# Fitting a nanobody to the helical face of a DUF4376 protein

Covering hydrophobic side chains releases ordered water, but burying a polar group without a partner carries a cost. The helical site on this DUF4376 domain-containing protein from Burkholderiaceae posed both problems, because its aromatic and aliphatic residues lay among glutamines and threonines.

Target sequence: MSTVYVQFSDSTKTKVVAVFGCPQDATAFPNQGAIDATDARYQAFVNPASTLTGAQAAQNAVIDSTYASAVQQSVTFKTAAGVTETFQADADSQTILMQATQGYQIAGATPSGFYWKSADNTQVAFTLADLQGLYTAILAQGWTAFQKRTTLKTQISAATTVAAVQAVNW

Starting nanobody (VHH): QVQLQESGGGLVQPGGSLRLSCAASGFTISLAPIRWYRQAPGEEREFVAFIFILFDSINYADSVKGRFTISRDNGKNTLYLQMNSLKPEDTAVYFCVAEFFSFGESWGQGTQVTVSS

Backbone model:
């Protein structure tokens, strides 16, 4: 049995917001308490993933982080001329590709000798159709990842135990 | 600069129809998931309809299925929400929202629909 010294967020003493080594001045640090180290309010503060709500928040954050990476993975794409390369799909690369695709759609074609760089900086001959094809491949990746995140977050929300929450993985 | 603008709201009687517009600029509307949401005063936002033209994905909330239909105008970069057989419970501000996976969401300002006898 171990006593811990805490500060609660308000006078209802339902949420721990700080932990002290000893009691502090009550004027400077209101809403203090001395509680057992096994108290659920203390455990929620020091180990938030041990509660259902805390586990759900932690797992949602993991899913969101994995989603952010998944929508920006490099894609392998084969041009109409038959050249296969891997292309970057980070957010900046997607912005530049979207702008180029829109601009050359307005112009009706890409210029003679037009190229796009692969992830290893290889210059690849690209047509307007190749820009549209690469952008579509990146959107397909994003769409798949978006649907997967939605499904996993629904499963996390529906889970009733910490173990069930932690079992929901990408 | 990405923008969405809703229009076409108004006052109609129960059983009437309205067509809302969602006009996009700064991106091609067929290349993003688009959602329609609505919000009545004092209530949370409610999903109405979803379309992602590029991948032939379209869904409606059960409360509007069979009454509301999404369509598009070729060349205007605009989606439409055709709302038929309107009921008083359809009264709300209607928003269109674009999803940009890596960039987050872009919201329009909304258009008011009022269904009143």
């Amino acid at each position: 049995m171990s006593t811990v010294y805490v500060q609660f967020s308000d006078s209802t003493k339902t949420k721990v917001v700080a932990v002290f080594g000893c009691p502090q001045d009550a004027t400077a640090f209101p809403n203090q308490g001395a509680i057992d180290a096994t108290d659920a309010r203390y455990q929620a503060f020091v180990n938030p993933a041990s509660t259902l709500t805390g586990a759900q928040a932690a797992q949602n954050a993991v899913i969101d982080s994995t989603y952010a990476s998944a929508v920006q993975q490099s894609v392998t794409f084969k041009t109409a001329a038959g050249v296969t390369e891997t292309f970057q799909a980070d957010a900046d690369s997607q912005t530049i590709l979207m702008q180029a695709t829109q601009g050359y759609q307005i112009a009706g074609a890409t210029p003679s000798g037009f190229y796009w760089k692969s992830a290893d900086n290889t210059q690849v001959a690209f047509t307007l159709a190749d820009l549209q094809g690469l952008y579509t491949a990146i959107l397909a990746q994003g769409w798949t990842a978006f649907q997967k995140r939605t499904t996993l977050k629904t499963q996390i929300s529906a889970a009733t135990t910490v173990a069930a929450v932690q079992a929901v993985n990408w | 600069q990405v923008q969405l603008q809703e229009s076409g709201g108004g006052l109609v009687q129960p059983g009437g129809s309205l067509r809302l517009s969602c006009a996009a600029s700064g991106f091609t509307i067929s290349l993003a998931p688009i959602r329609w949401y609505r919000q009545a005063p004092g209530e949370e936002r409610e999903f109405v309809a979803f379309i992602f033209i590029l991948f032939d994905s379209i869904n409606y909330a059960d409360s509007v299925k069979g009454r509301f239909t999404i369509s598009r105008d070729n060349g205007k970069n605009t989606l439409y929400l055709q709302m038929n057989s309107l009921k008083p419970e359809d009264t709300a501000v209607y928003f269109c929202v674009a999803e940009f996976f890596s960039f987050g969401e872009s919201w329009g300002q909304g258009t008011q629909v009022t269904v009143s006898s």

All structures and outcomes here were predicted by computation, and none was tested experimentally. Numbering runs sequentially along each chain rather than following an antibody scheme. Each mutant carried one nanobody substitution and was compared with the running best, initially the starting design.

## 1. F52Y

F52, in CDR2, packed against target W143. Relative to the running best, F52Y was predicted to strongly disfavor complex formation, and it was discarded. No reliable binding pose emerged. Tyrosine adds only a hydroxyl, which may have lacked room or a hydrogen-bond partner.

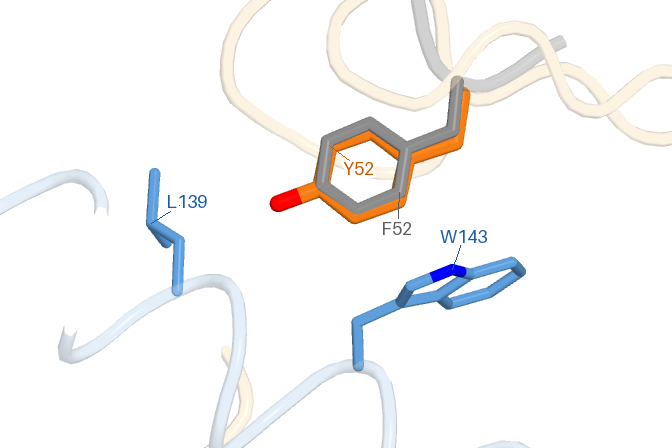
F52Y near target L139 and W143, with the old side chain gray, the new one orange and target residues blue. Throughout, dashed lines are the polar contacts of just the one model drawn; a bond that most other predictions lack is treated as absent in the text.

## 2. F103L

F103, in CDR3, rested on target A91 and T95. For F103L, predicted binding worsened, so phenylalanine stayed. Leucine reached only A91, and binder R35 lost target F146. The smaller side chain may have given up packing with nothing gained in return.

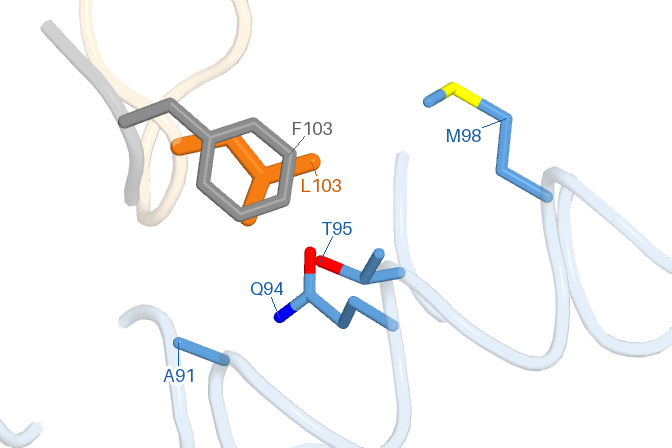
F103L beside target A91, Q94, T95 and M98.

## 3. G26K

G26, in CDR1, grazed target M98 and Q102. Under G26K, interaction with the target was expected to be essentially unaffected, and the substitution was not kept. Lysine merely brushed Q102, probably leaving its charge in water.

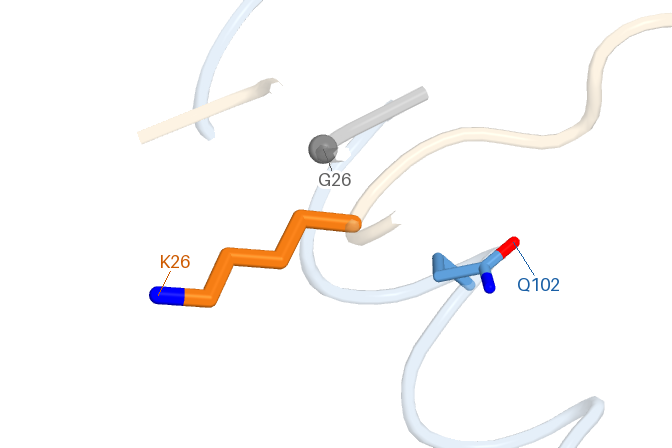
G26K near target Q102.

## 4. E99F

E99, in CDR3, lay against target F146. E99F seemed to leave modelled complex formation about the same and was not adopted. The new ring also packed on F146, suggesting that this contact did not depend on charge and gained little from aromaticity.

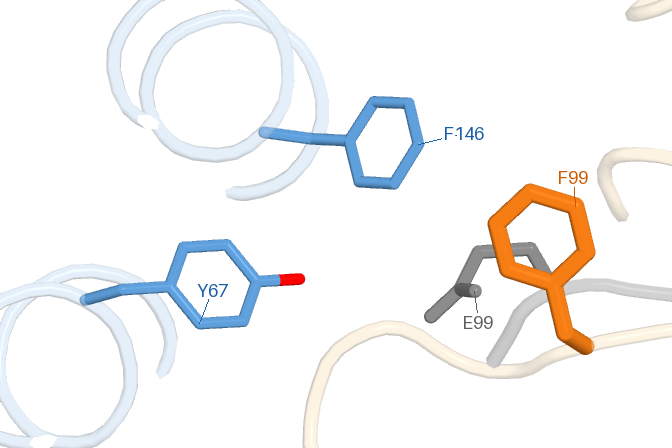
E99F with target Y67 and F146.

## 5. F101R

F101, in CDR3, nestled among target V71, L139, G142, W143 and F146. With F101R, predicted binding worsened sharply, and the mutant was dropped. The complex could not be modelled with confidence. Burying arginine's charge in this nonpolar pocket was probably too costly.

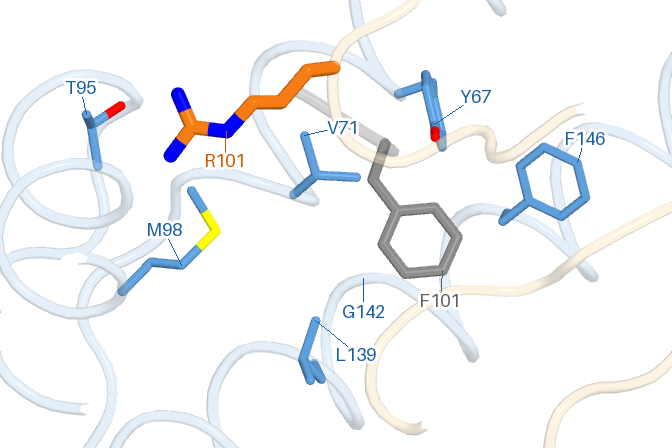
F101R laid onto the earlier design's pose, among target Y67, V71, L139, G142 and F146.

## 6. L31F

L31, in CDR1, packed on target Y135 and L139. Under L31F, interaction was predicted to be strongly favored, and this mutant became the running best.

Phenylalanine kept both contacts and extended to target T101 and Q132. Binder F27 gained target M98 and binder F55 gained target T136, although binder R35 lost target F146. The broader ring probably filled space that leucine had left open, helping the neighboring residues settle.

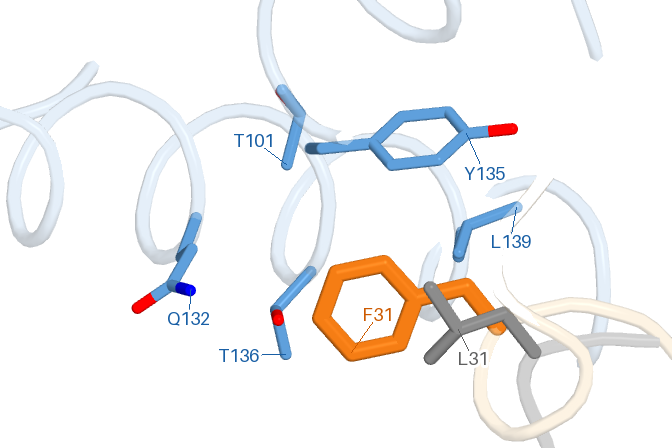
L31F among target T101, Q132, Y135, T136 and L139.

## 7. F101S

F101 occupied the pocket between target V71, L139, G142, W143 and F146. Relative to the running best, now carrying L31F, F101S was predicted to greatly disfavor the complex and was set aside. No dependable pose was found. Small, polar serine presumably left the pocket largely empty.

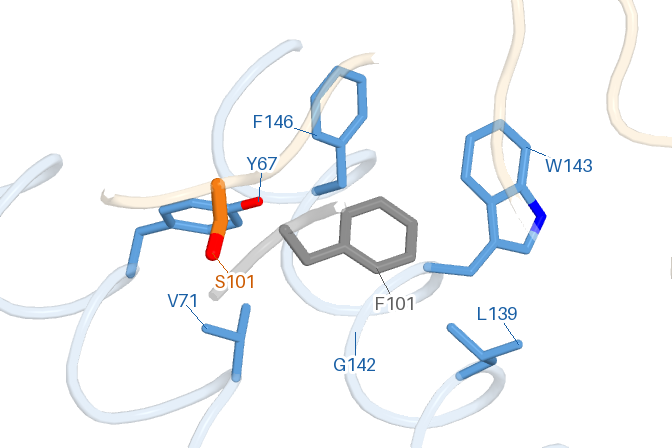
F101S laid onto the earlier design's pose, with target Y67, V71, L139, G142, W143 and F146.

## 8. G26V

G26 lay just within reach of target M98 and Q102. For G26V, computed binding worsened greatly, so glycine stayed. Valine only skimmed Q102. Binder F103 picked up target A91, but binder F27 lost target M98 and binder F31 lost target T101 and Q132. CDR1 may have shifted, though the contacts did not reveal why.

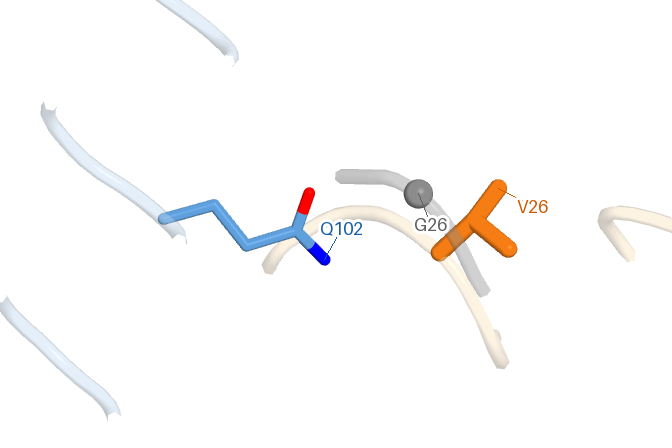
G26V near target Q102.

## 9. F101Y

The F101 ring met target V71, L139, G142, W143 and F146. Under F101Y, interaction was expected to be strongly disfavored, and the mutant was rejected. Tyrosine stayed in the pocket but lost L139, while binder F27 lost target M98 and binder F31 lost target T101 and Q132. Accommodating the hydroxyl may have unsettled the wider interface.

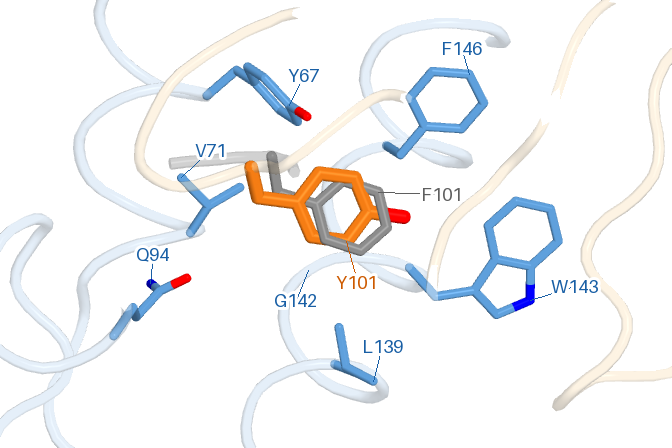
F101Y among target Y67, V71, L139, G142, W143 and F146.

## 10. T28Y

T28, in CDR1, made glancing contact with target Q102 and Q105. T28Y seemed to disfavor the modelled complex and was not retained. Tyrosine packed on both glutamines, but binder F31 lost target T101. Extra contact at this polar edge apparently did not repay the disturbance nearby.

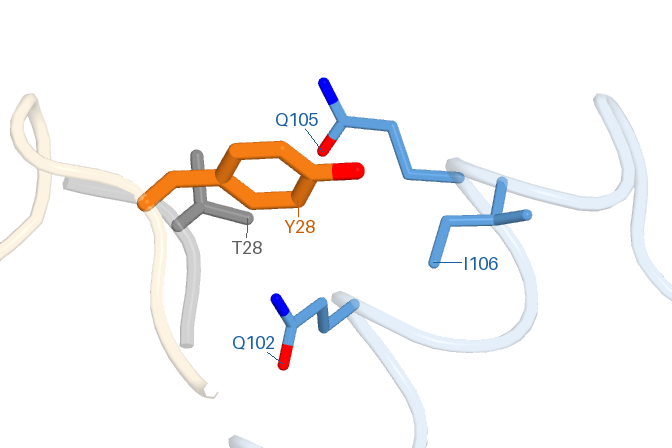
T28Y beside target Q102, Q105 and I106.

## 11. F103S

In the running best, F103 lay on target T95 and M98. With F103S, predicted binding improved, and the substitution joined L31F in a new running best.

Serine made no lasting target contact, but the backbone of binder F101 gained a hydrogen bond to target Y67. Removing the bulk may have let CDR3 seat better. Leucine, tried on the starting design, had perhaps been large enough to obstruct that adjustment while packing less well than phenylalanine.

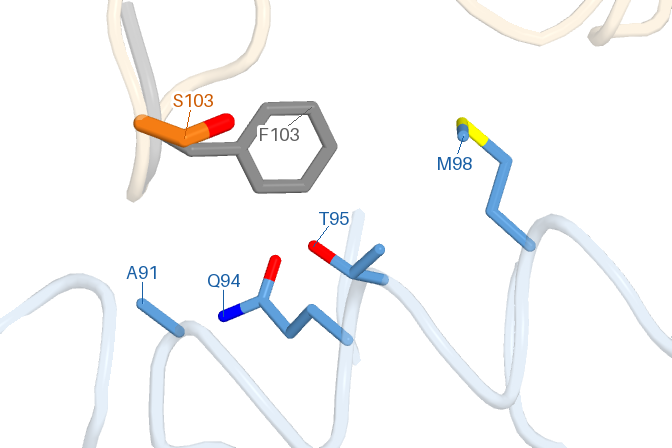
F103S near target A91, Q94, T95 and M98.

## 12. F101W

F101 now combined its pocket contacts with the backbone hydrogen bond to target Y67. Under F101W, interaction was predicted to be heavily disfavored, so phenylalanine remained. Tryptophan touched the same pocket residues, but the Y67 bond disappeared, as did the hydrogen bond from binder S102 to target Q94. The larger ring probably displaced the loop.

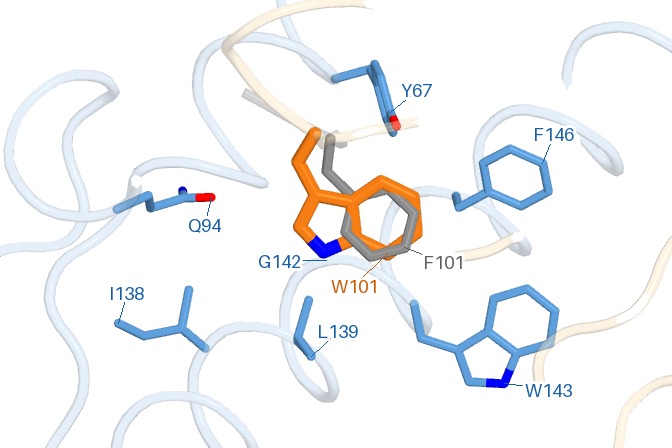
F101W among target Y67, I138, L139, G142, W143 and F146.

## 13. F52M

F52 leaned on target W143. Relative to the running best, F52M was computed to strongly disfavor complex formation and was discarded. Methionine still touched W143. Binder F50 gained target F146 and binder E99 formed a salt bridge with target R149, while binder S102 lost target Q72. These gains apparently could not offset replacing a rigid ring with a flexible chain.

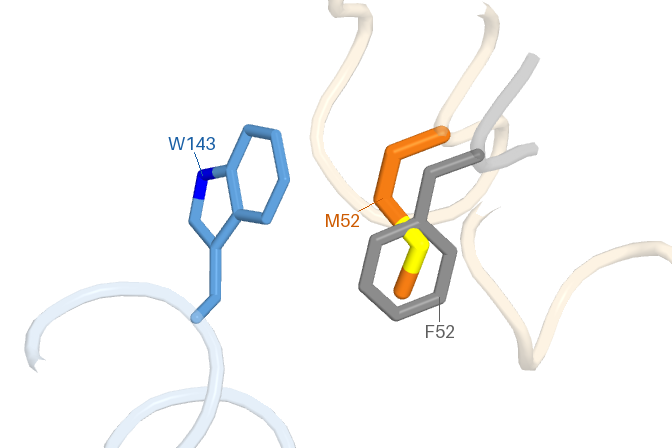
F52M beside target W143.

## 14. G26A

G26 sat at the fringe of target M98 and Q102. For G26A, predicted binding held roughly steady, and the running best was unchanged. Alanine made the same faint contacts, so its methyl group probably buried little surface.

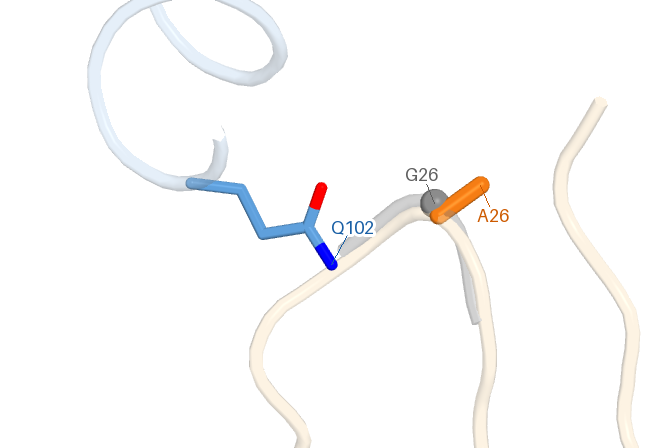
G26A near target Q102.

## 15. G26T

G26 again offered only light contact with target M98 and Q102. Under G26T, interaction was expected to be about the same, and glycine was kept. Threonine brushed both residues. Because it branches as valine does, branching alone could not explain the G26V result, although that mutant had been made before F103S.

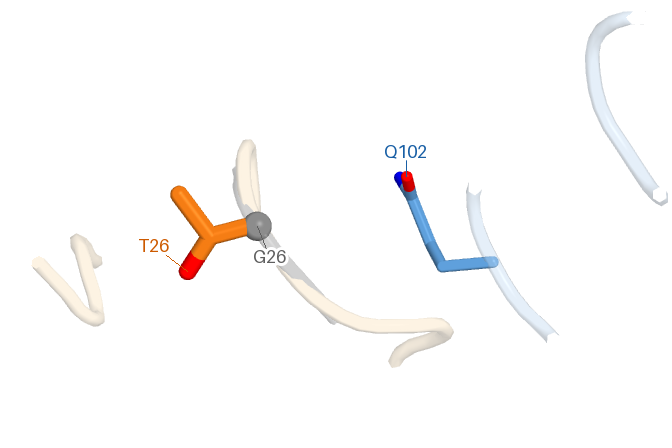
G26T near target Q102.

## 16. F52I

F52 presented its ring to target W143. F52I seemed to severely disfavor the modelled complex and was dropped. It yielded no trustworthy pose. Together with tyrosine and methionine, isoleucine suggested that this position needed a side chain both flat and nonpolar.

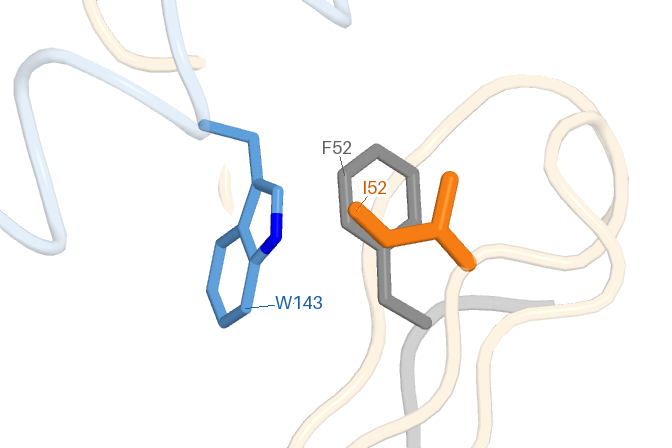
F52I beside target W143.

## 17. F101Y

F101Y was tried again, now with F103S present and F101 both filling its pocket and bonded to target Y67. Predicted binding worsened sharply, and the mutant was not kept.

Tyrosine hydrogen-bonded to the backbone of target W143, and binder T28 gained hydrogen bonds to target Q102. However, position 101 lost the Y67 bond and its packing on target W143 and F146. Binder E99 also lost F146, and binder S102 lost its bond to target Q94. Satisfying the hydroxyl probably pulled the ring out of place.

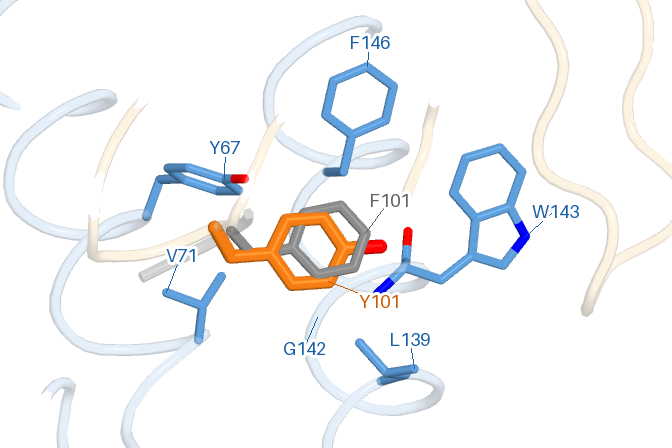
F101Y with target Y67, V71, L139, G142, W143 and F146.

## 18. F55S

F55, in CDR2, covered target L139, A140 and W143. Under F55S, interaction was predicted to be strongly disfavored, and the mutant was rejected. No convincing pose remained, probably because serine could not cover this hydrophobic patch.

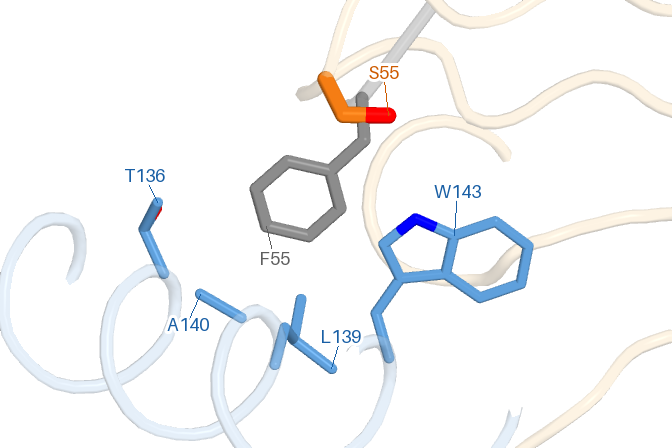
F55S near target T136, L139, A140 and W143.

## What the predictions favor at this site

The best design carried L31F and F103S. It was predicted to bind far better than the start, with a confidently modelled interface.

Final sequence: QVQLQESGGGLVQPGGSLRLSCAASGFTISFAPIRWYRQAPGEEREFVAFIFILFDSINYADSVKGRFTISRDNGKNTLYLQMNSLKPEDTAVYFCVAEFFSSGESWGQGTQVTVSS

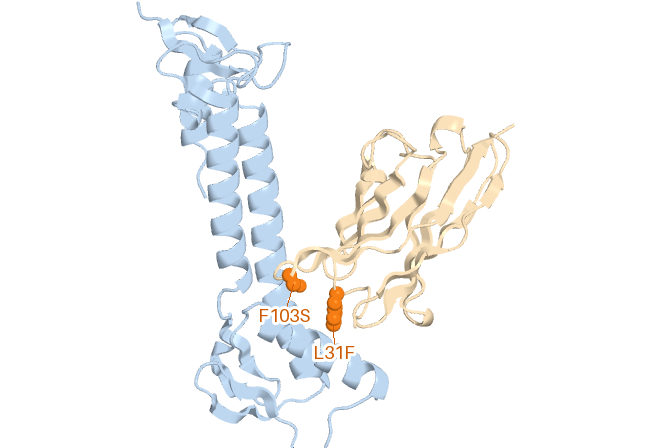
The whole final complex, with the target pale blue, the binder pale orange and side chains differing from the start as orange spheres.

The predictions favor phenylalanines around the target's hydrophobic core: binder F101 in the pocket between V71, L139, G142, W143 and F146, binder F52 against W143, and binder F55 across L139, A140 and W143. Binder position 31 also favors phenylalanine over leucine, reaching target T101, Y135 and L139. Binder F50 and L54 added packing but were never varied.

At the rim, the models favor small polar side chains: serine at binder position 103, and threonine over tyrosine at 28. Hydrogen bonds worth preserving join binder T28 to target Q105, binder S102 to target Q94, and the backbones of binder F27 and F101 to target Q102 and Y67, respectively.

The predictions argue against charge, hydroxyls or a change of size at binder position 101, against tyrosine or aliphatic residues at 52, and against serine at 55. Changes at 26 and 99 offered no predicted gain, and valine at 26 was costly. New contacts often failed to help when they disturbed existing ones, so the models favor judging each substitution across the whole interface.